Side-chain replacements in a minibinder for a Propionibacteriales cupin domain

Target cupin domain: MSEPVRVIREVELVASDPTSGMLRKKAFELPILWAGKVETQPGAISGWHHHDRNETSLYVVSGILRLEFDGGDGYLDAVAGDFIHVPAFTIHRESNPGDEPSVAVIAGPAAASPPSTSRTFPADQGPRRRV

Starting minibinder, 87 residues: MTLEEFMKALDELGKEEVTELELMRKFIRLLQKFMRDVESLEEAKSDYKELKKFIKSFDDFTEDEKEQFLDALEYMVEEFEKRQKAQ

The site is formed by target loops. It includes the nonpolar W48, F89, I91 and F121, the nearby H50, the acidic D70, and the basic R53, R119, R128 and R130. The helical binder meets it mainly through helix 2, helix 4 and the loop after helix 1. All structures here are computed, and each change in binding reflects how a predictive model rates the interface, not a measurement. Each design is compared with the parent sequence, the best one up to that point, and every replacement is in the binder.

1. E16→A and L21→F. Loop residue E16 hydrogen-bonds through its backbone to target R130, while L21, in helix 2, rests against target W48, I91 and F121. Predicted binding is greatly reduced, and no reliable complex emerges. Phenylalanine may be too bulky here, although either replacement could be responsible.

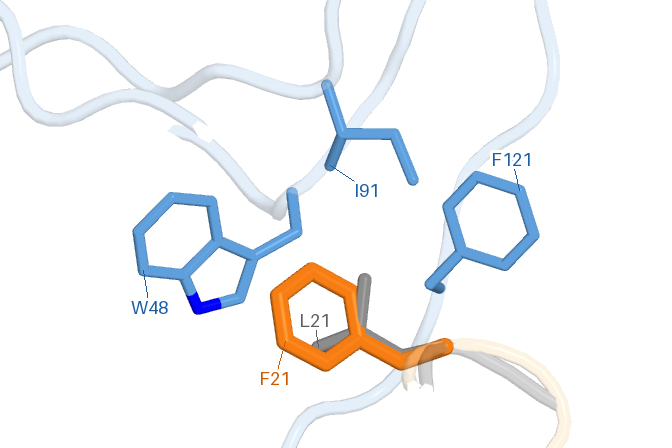
L21→F beside W48, I91 and F121, with the old side chain gray, the new one orange and target residues blue. In every panel, a dashed line is a polar contact in that particular model; some don't hold up in repeat predictions, and the text doesn't count them.

2. V18→E, R25→G and I28→Q. Loop residue V18 pairs its backbone with that of target R128. In helix 2, R25 touches target D70 and I91, and I28 touches F89 and I91. The predicted effect is strongly negative, leaving the binder's placement uncertain. Glycine can destabilize a helix and glutamine makes a nonpolar contact polar, so several causes are plausible.

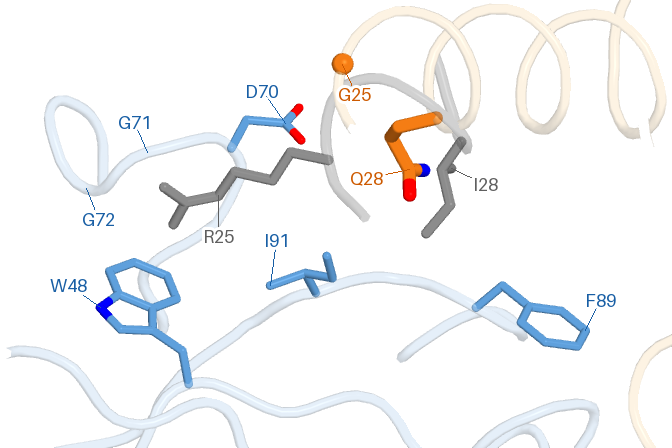
I28→Q and R25→G, overlaid on the parent's pose, near target W48, D70, F89 and I91.

3. L23→Y. This helix 2 leucine lies against target R128. The replacement is predicted to boost binding. Tyrosine keeps that contact and adds a hydrogen bond to target R130, while binder M24 gains contact with H50. A ring bearing a hydroxyl probably suits these arginines by offering both a flat surface and a polar partner. This design becomes the parent sequence.

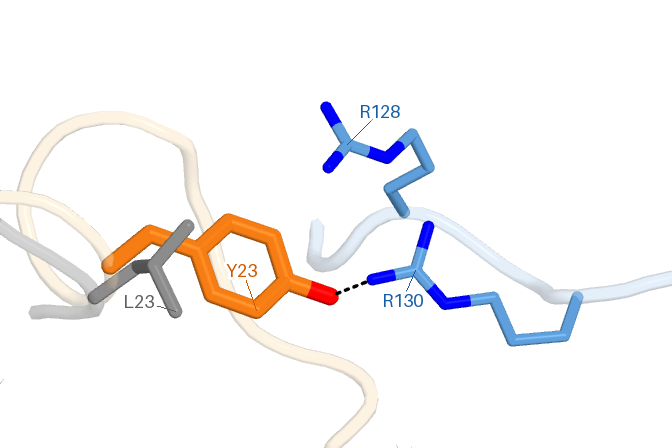
L23→Y with target R128 and R130.

4. F61→Y. F61, in the loop before helix 4, only grazes target R128. The design ranks far lower. Tyrosine grazes R128 too, and binder G14 and Y23 lose their hydrogen bonds to R130, though other contacts form. These mixed shifts do not readily explain so large a drop.

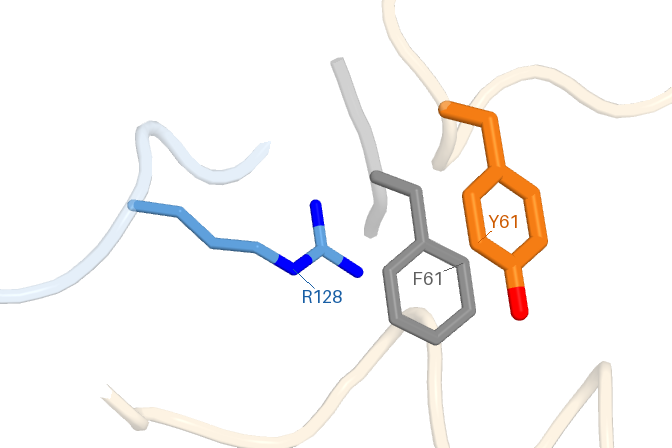
F61→Y near target R128.

5. D11→K, T19→N and R25→I. D11, in helix 1, has no lasting contact, and loop residue T19 touches target P127. In this parent, R25 lies against I91 and forms a salt bridge with D70. The combination is expected to reduce affinity sharply. K11 remains unengaged, N19 moves to Q125, and I25 keeps the packing but cannot form the salt bridge, a likely part of the cost.

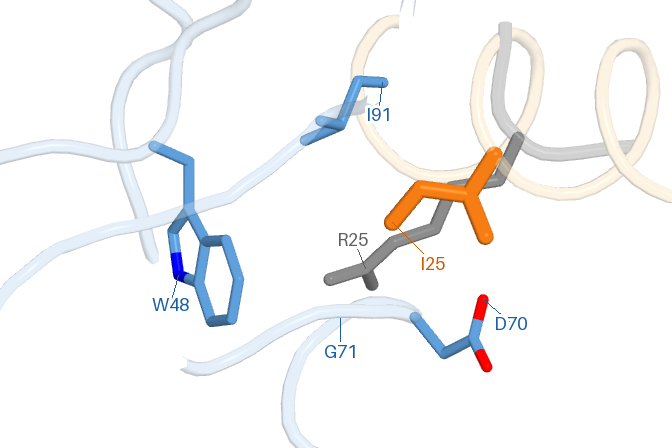
R25→I among target W48, D70, G71 and I91.

6. R25→K. The arginine that pairs with target D70 and touches I91 is now replaced alone. Predicted binding is reduced. Lysine still meets both residues, but the salt bridge disappears, as do those from binder E67 and D71 to R119. Positive charge alone seems insufficient: arginine's longer reach and broad guanidinium group may be needed to engage D70.

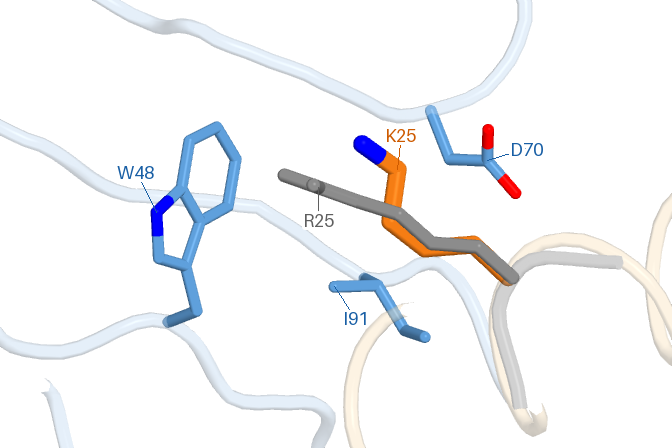
R25→K with target W48, D70 and I91.

7. D60→Q. This loop aspartate makes backbone hydrogen bonds to target R128 and R130. The replacement is predicted to diminish binding. Glutamine only brushes R128, and both bonds are gone. The short acidic side chain may help position the loop beside this basic stretch.

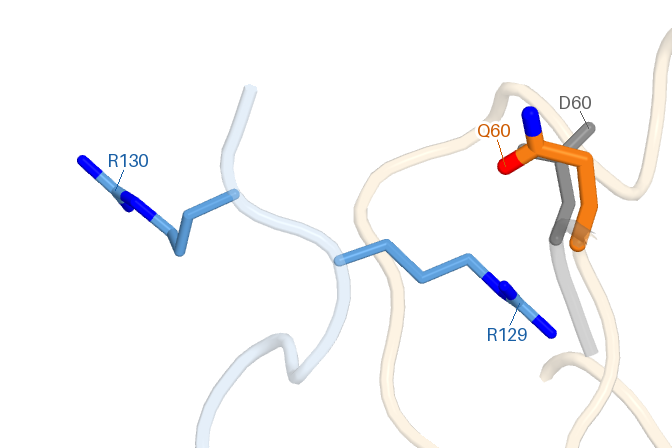
D60→Q near target R129 and R130.

8. K45→Q and E65→L. K45, in helix 3, makes no regular contact with the target, whereas E65, in helix 4, forms a salt bridge with R128. Predicted binding is improved. Neither new residue engages the target consistently, and binder G14, V18 and Y23 lose hydrogen bonds to R128 or R130. The contacts do not explain the gain, but this salt bridge is evidently dispensable. Both replacements enter the parent sequence.

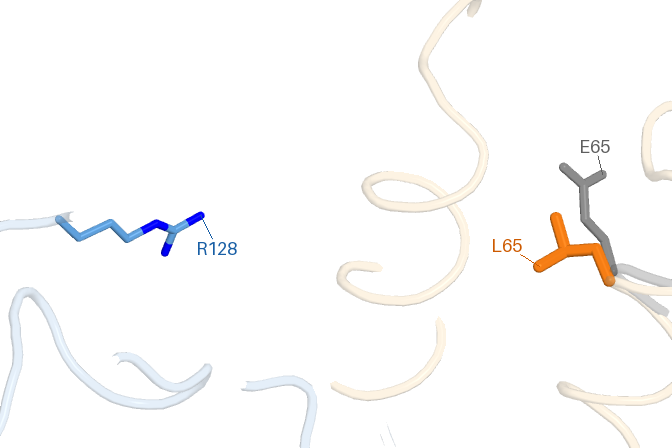
E65→L beside target R128.

9. R25→K and A72→M. R25 now touches target W48 as well as I91 and its partner D70, and A72, in helix 4, sits against F89. The predicted effect is negative. Methionine retains the F89 contact, but lysine only skims G71 and I91. Losing the D70 pairing, as in design 6, could suffice to explain this.

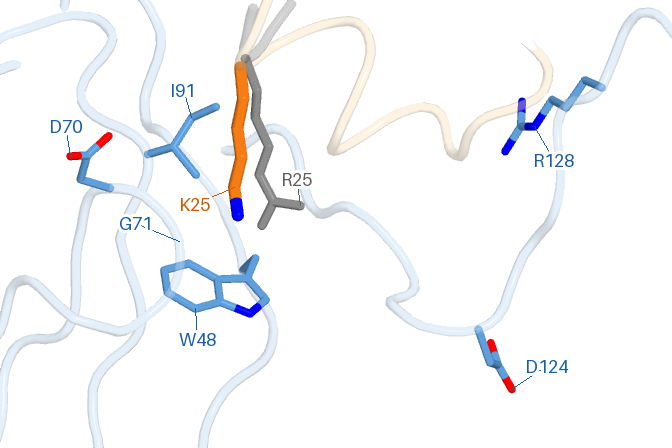
R25→K with target W48, D70, G71 and I91.

10. R25→I and A72→M. The same positions change, starting from the same contacts with target W48, D70, I91 and F89. This design ranks lower than the parent. M72 stays on F89, while the short, uncharged I25 hardly reaches D70 or I91. The result again suggests a preference for arginine, although methionine may contribute.

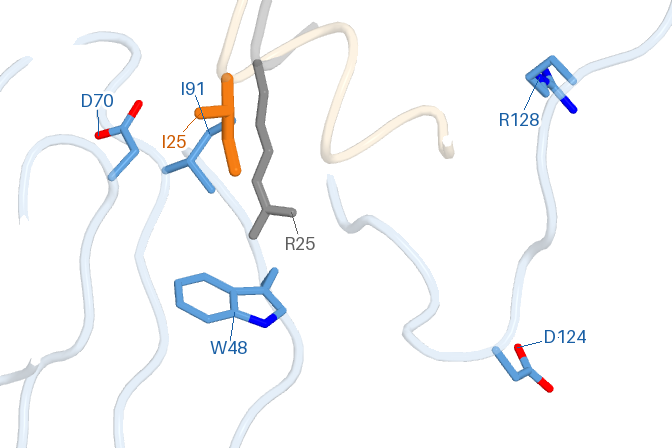
R25→I with target W48, D70 and I91.

11. D59→K. This loop aspartate has no persistent partner on the target. Predicted binding is essentially unchanged. Lysine finds no partner either, which probably explains why the charge reversal is tolerated. The parent keeps D59.

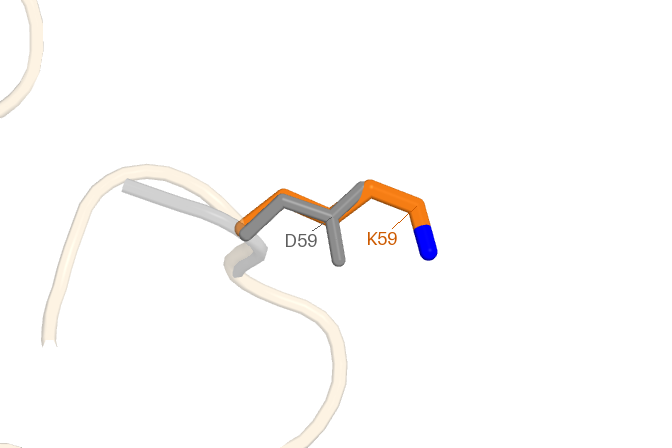
D59→K, with no target residue near enough to be drawn.

12. M24→H. From helix 2, M24 reaches target H50, I91 and F121. The replacement is predicted to diminish binding greatly. Histidine keeps only the F121 contact, and binder R25 leaves W48. New salt bridges elsewhere do not compensate. A rigid, polar ring probably cannot fill this largely nonpolar space as flexible methionine does.

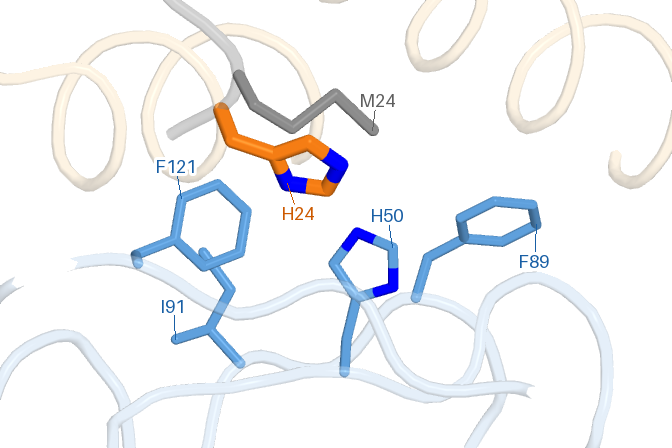
M24→H among target H50, F89, I91 and F121.

13. F61→Y and A72→M. In this parent F61 has no stable target contact, and A72 adjoins F89. The pair is expected to reduce affinity. Y61 grazes R128 and M72 meets F89, but binder M24 loses H50 and R25 loses W48 and I91. Helix 2 may be seated less well, and design 4 suggests that tyrosine is at least partly responsible.

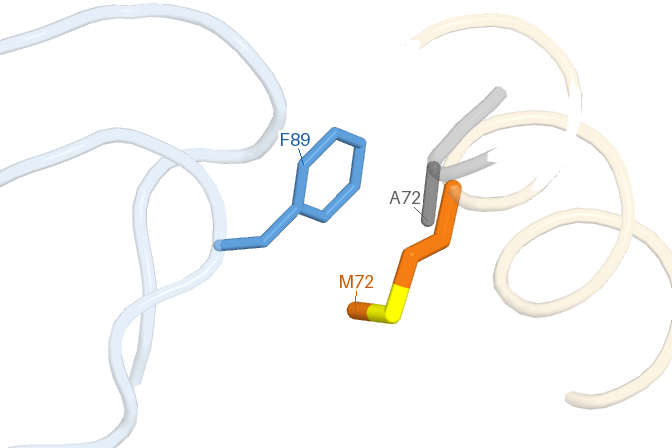
A72→M against target F89.

14. L21→I, A72→E and E78→I. L21 contacts target W48, I91 and F121, A72 contacts F89, and E78, in helix 4, forms a salt bridge with R53. The design ranks far lower, and no dependable binding arrangement is found. It reshapes a nonpolar contact, brings charge beside an aromatic ring and removes an ion pair, any of which might matter.

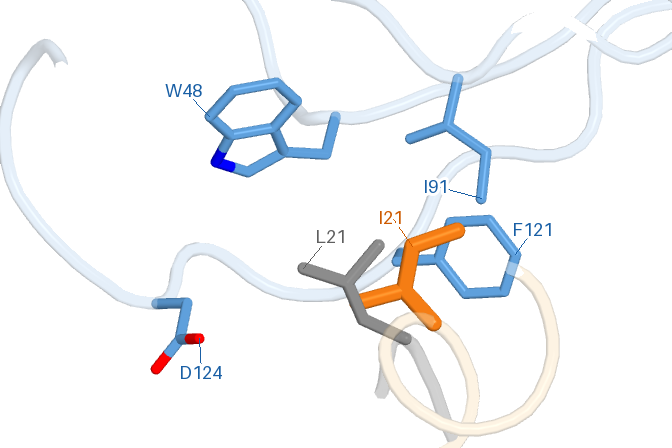
L21→I, overlaid on the parent's pose, near target W48, I91 and F121.

15. M24→F, E67→Q and E78→I. M24 touches target H50, I91 and F121. In helix 4, E67 lightly contacts R119 and E78 pairs with R53. Predicted binding is reduced. F24 keeps methionine's contacts and adds F89, but Q67 disengages and I78 only brushes R53, which pairs with binder E74 instead. The lost acidic groups may outweigh the added packing, or the ring may fit poorly.

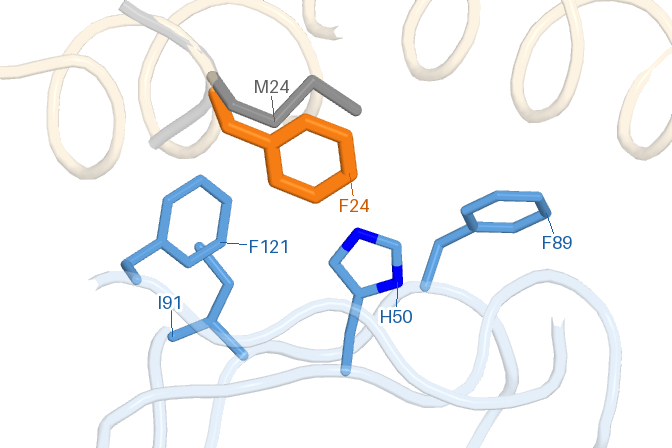
M24→F among target H50, F89, I91 and F121.

16. M24→A, E67→W and Y75→F. M24 spans target H50, I91 and F121, E67 skims R119, and Y75, in helix 4, lies against R53, A88 and F89. The predicted effect is strongly negative. F75 preserves those contacts and W67 settles against R119, but A24 reaches only F121. The same shrinkage occurs in design 12, making position 24 the likeliest cause.

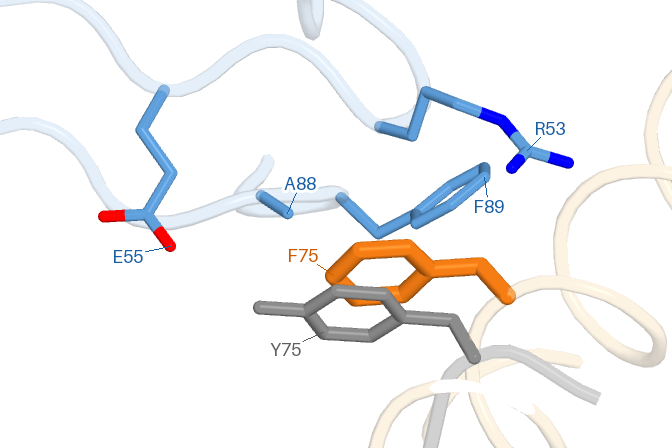
Y75→F with target R53, E55, A88 and F89.

17. T19→N, I28→L and D71→A. T19 now lacks a regular partner, and I28 just reaches target F89. D71, in helix 4, touches F89 and pairs with R119, but lies near the similarly charged target D52. Together the replacements are expected to enhance affinity. N19 brushes Q125 through R128, L28 nestles against F89 and I91, and A71 keeps the F89 contact. Better nonpolar packing and relief of repulsion may outweigh the lost salt bridge, although the contributions cannot be separated. All three join the parent sequence.

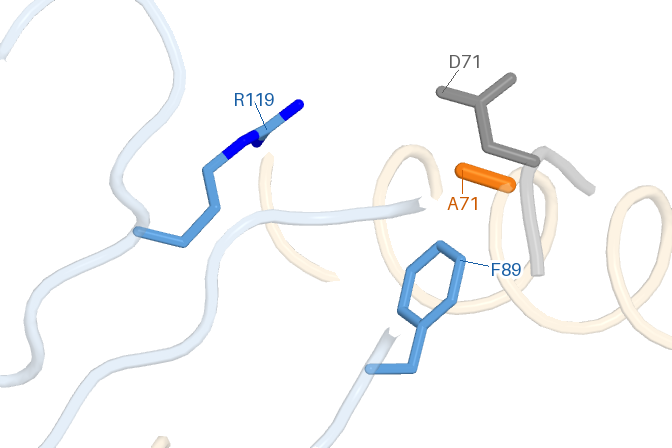
D71→A with target F89 and R119.

18. A72→V. Alanine sits against target F89. The design ranks lower. Valine also touches F89, but binder L28 loses that ring, and R25 gives up its D70 salt bridge to binder R29. The branched side chain may crowd F89 and shift helix 2, consistent with the losses in designs containing M72.

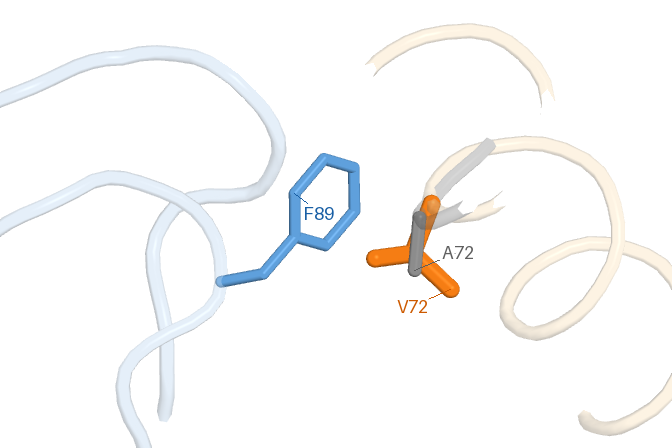
A72→V against target F89.

19. R25→P, F58→S and A72→M. R25 pairs with target D70 and touches I91, loop residue F58 makes no sustained contact, and A72 adjoins F89. Predicted binding is greatly reduced, with no trustworthy model of the complex. Proline removes the salt bridge and probably distorts helix 2, though the other replacements may add to the damage.

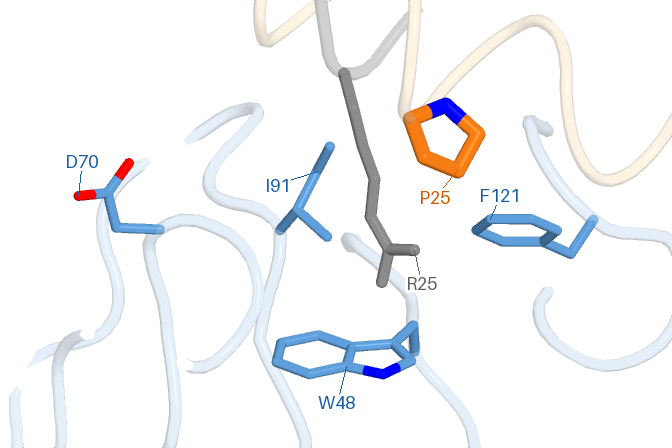
R25→P near target W48, D70, I91 and F121.

Design 17 is the best overall, with a confidently modelled interface and predicted binding far better than at the start. It carries T19→N, L23→Y, I28→L, K45→Q, E65→L and D71→A.

Final sequence: MTLEEFMKALDELGKEEVNELEYMRKFLRLLQKFMRDVESLEEAQSDYKELKKFIKSFDDFTEDLKEQFLAALEYMVEEFEKRQKAQ

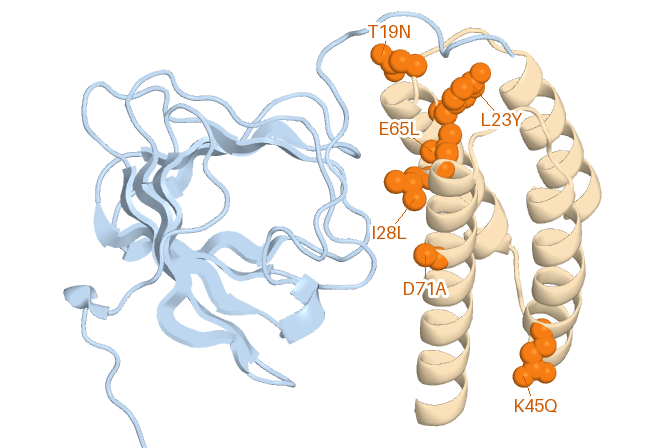
The final complex, with the target pale blue, the binder pale orange and side chains that differ from the start as orange spheres.

The predictions favor a binder that covers target W48, F89, I91 and F121 with well-fitted nonpolar side chains: leucine at 21, methionine at 24 and leucine at 28. Alanines at 71 and 72 sit against F89, and Y75 covers R53, A88 and F89. Around this core, R25 pairs with target D70, E17 with R130, D64 with R119 and E78 with R53, while Q68 hydrogen-bonds to H50. Support is most direct for M24, R25, D60, F61 and A72, where single replacements lower predicted binding, and for tyrosine at 23, which raises it, although Y23, D60 and F61 are not among the final interface contacts. Preferences at 21, 28, 71 and 78 rest on combined replacements.

The predictions disfavor small or polar residues at 24, loss of arginine at 25, added bulk at 72, glutamine at 60 and tyrosine at 61. Salt bridges are not equally valuable: those from positions 65 and 71 are lost in designs that rank higher, whereas every design that replaces R25 ranks lower.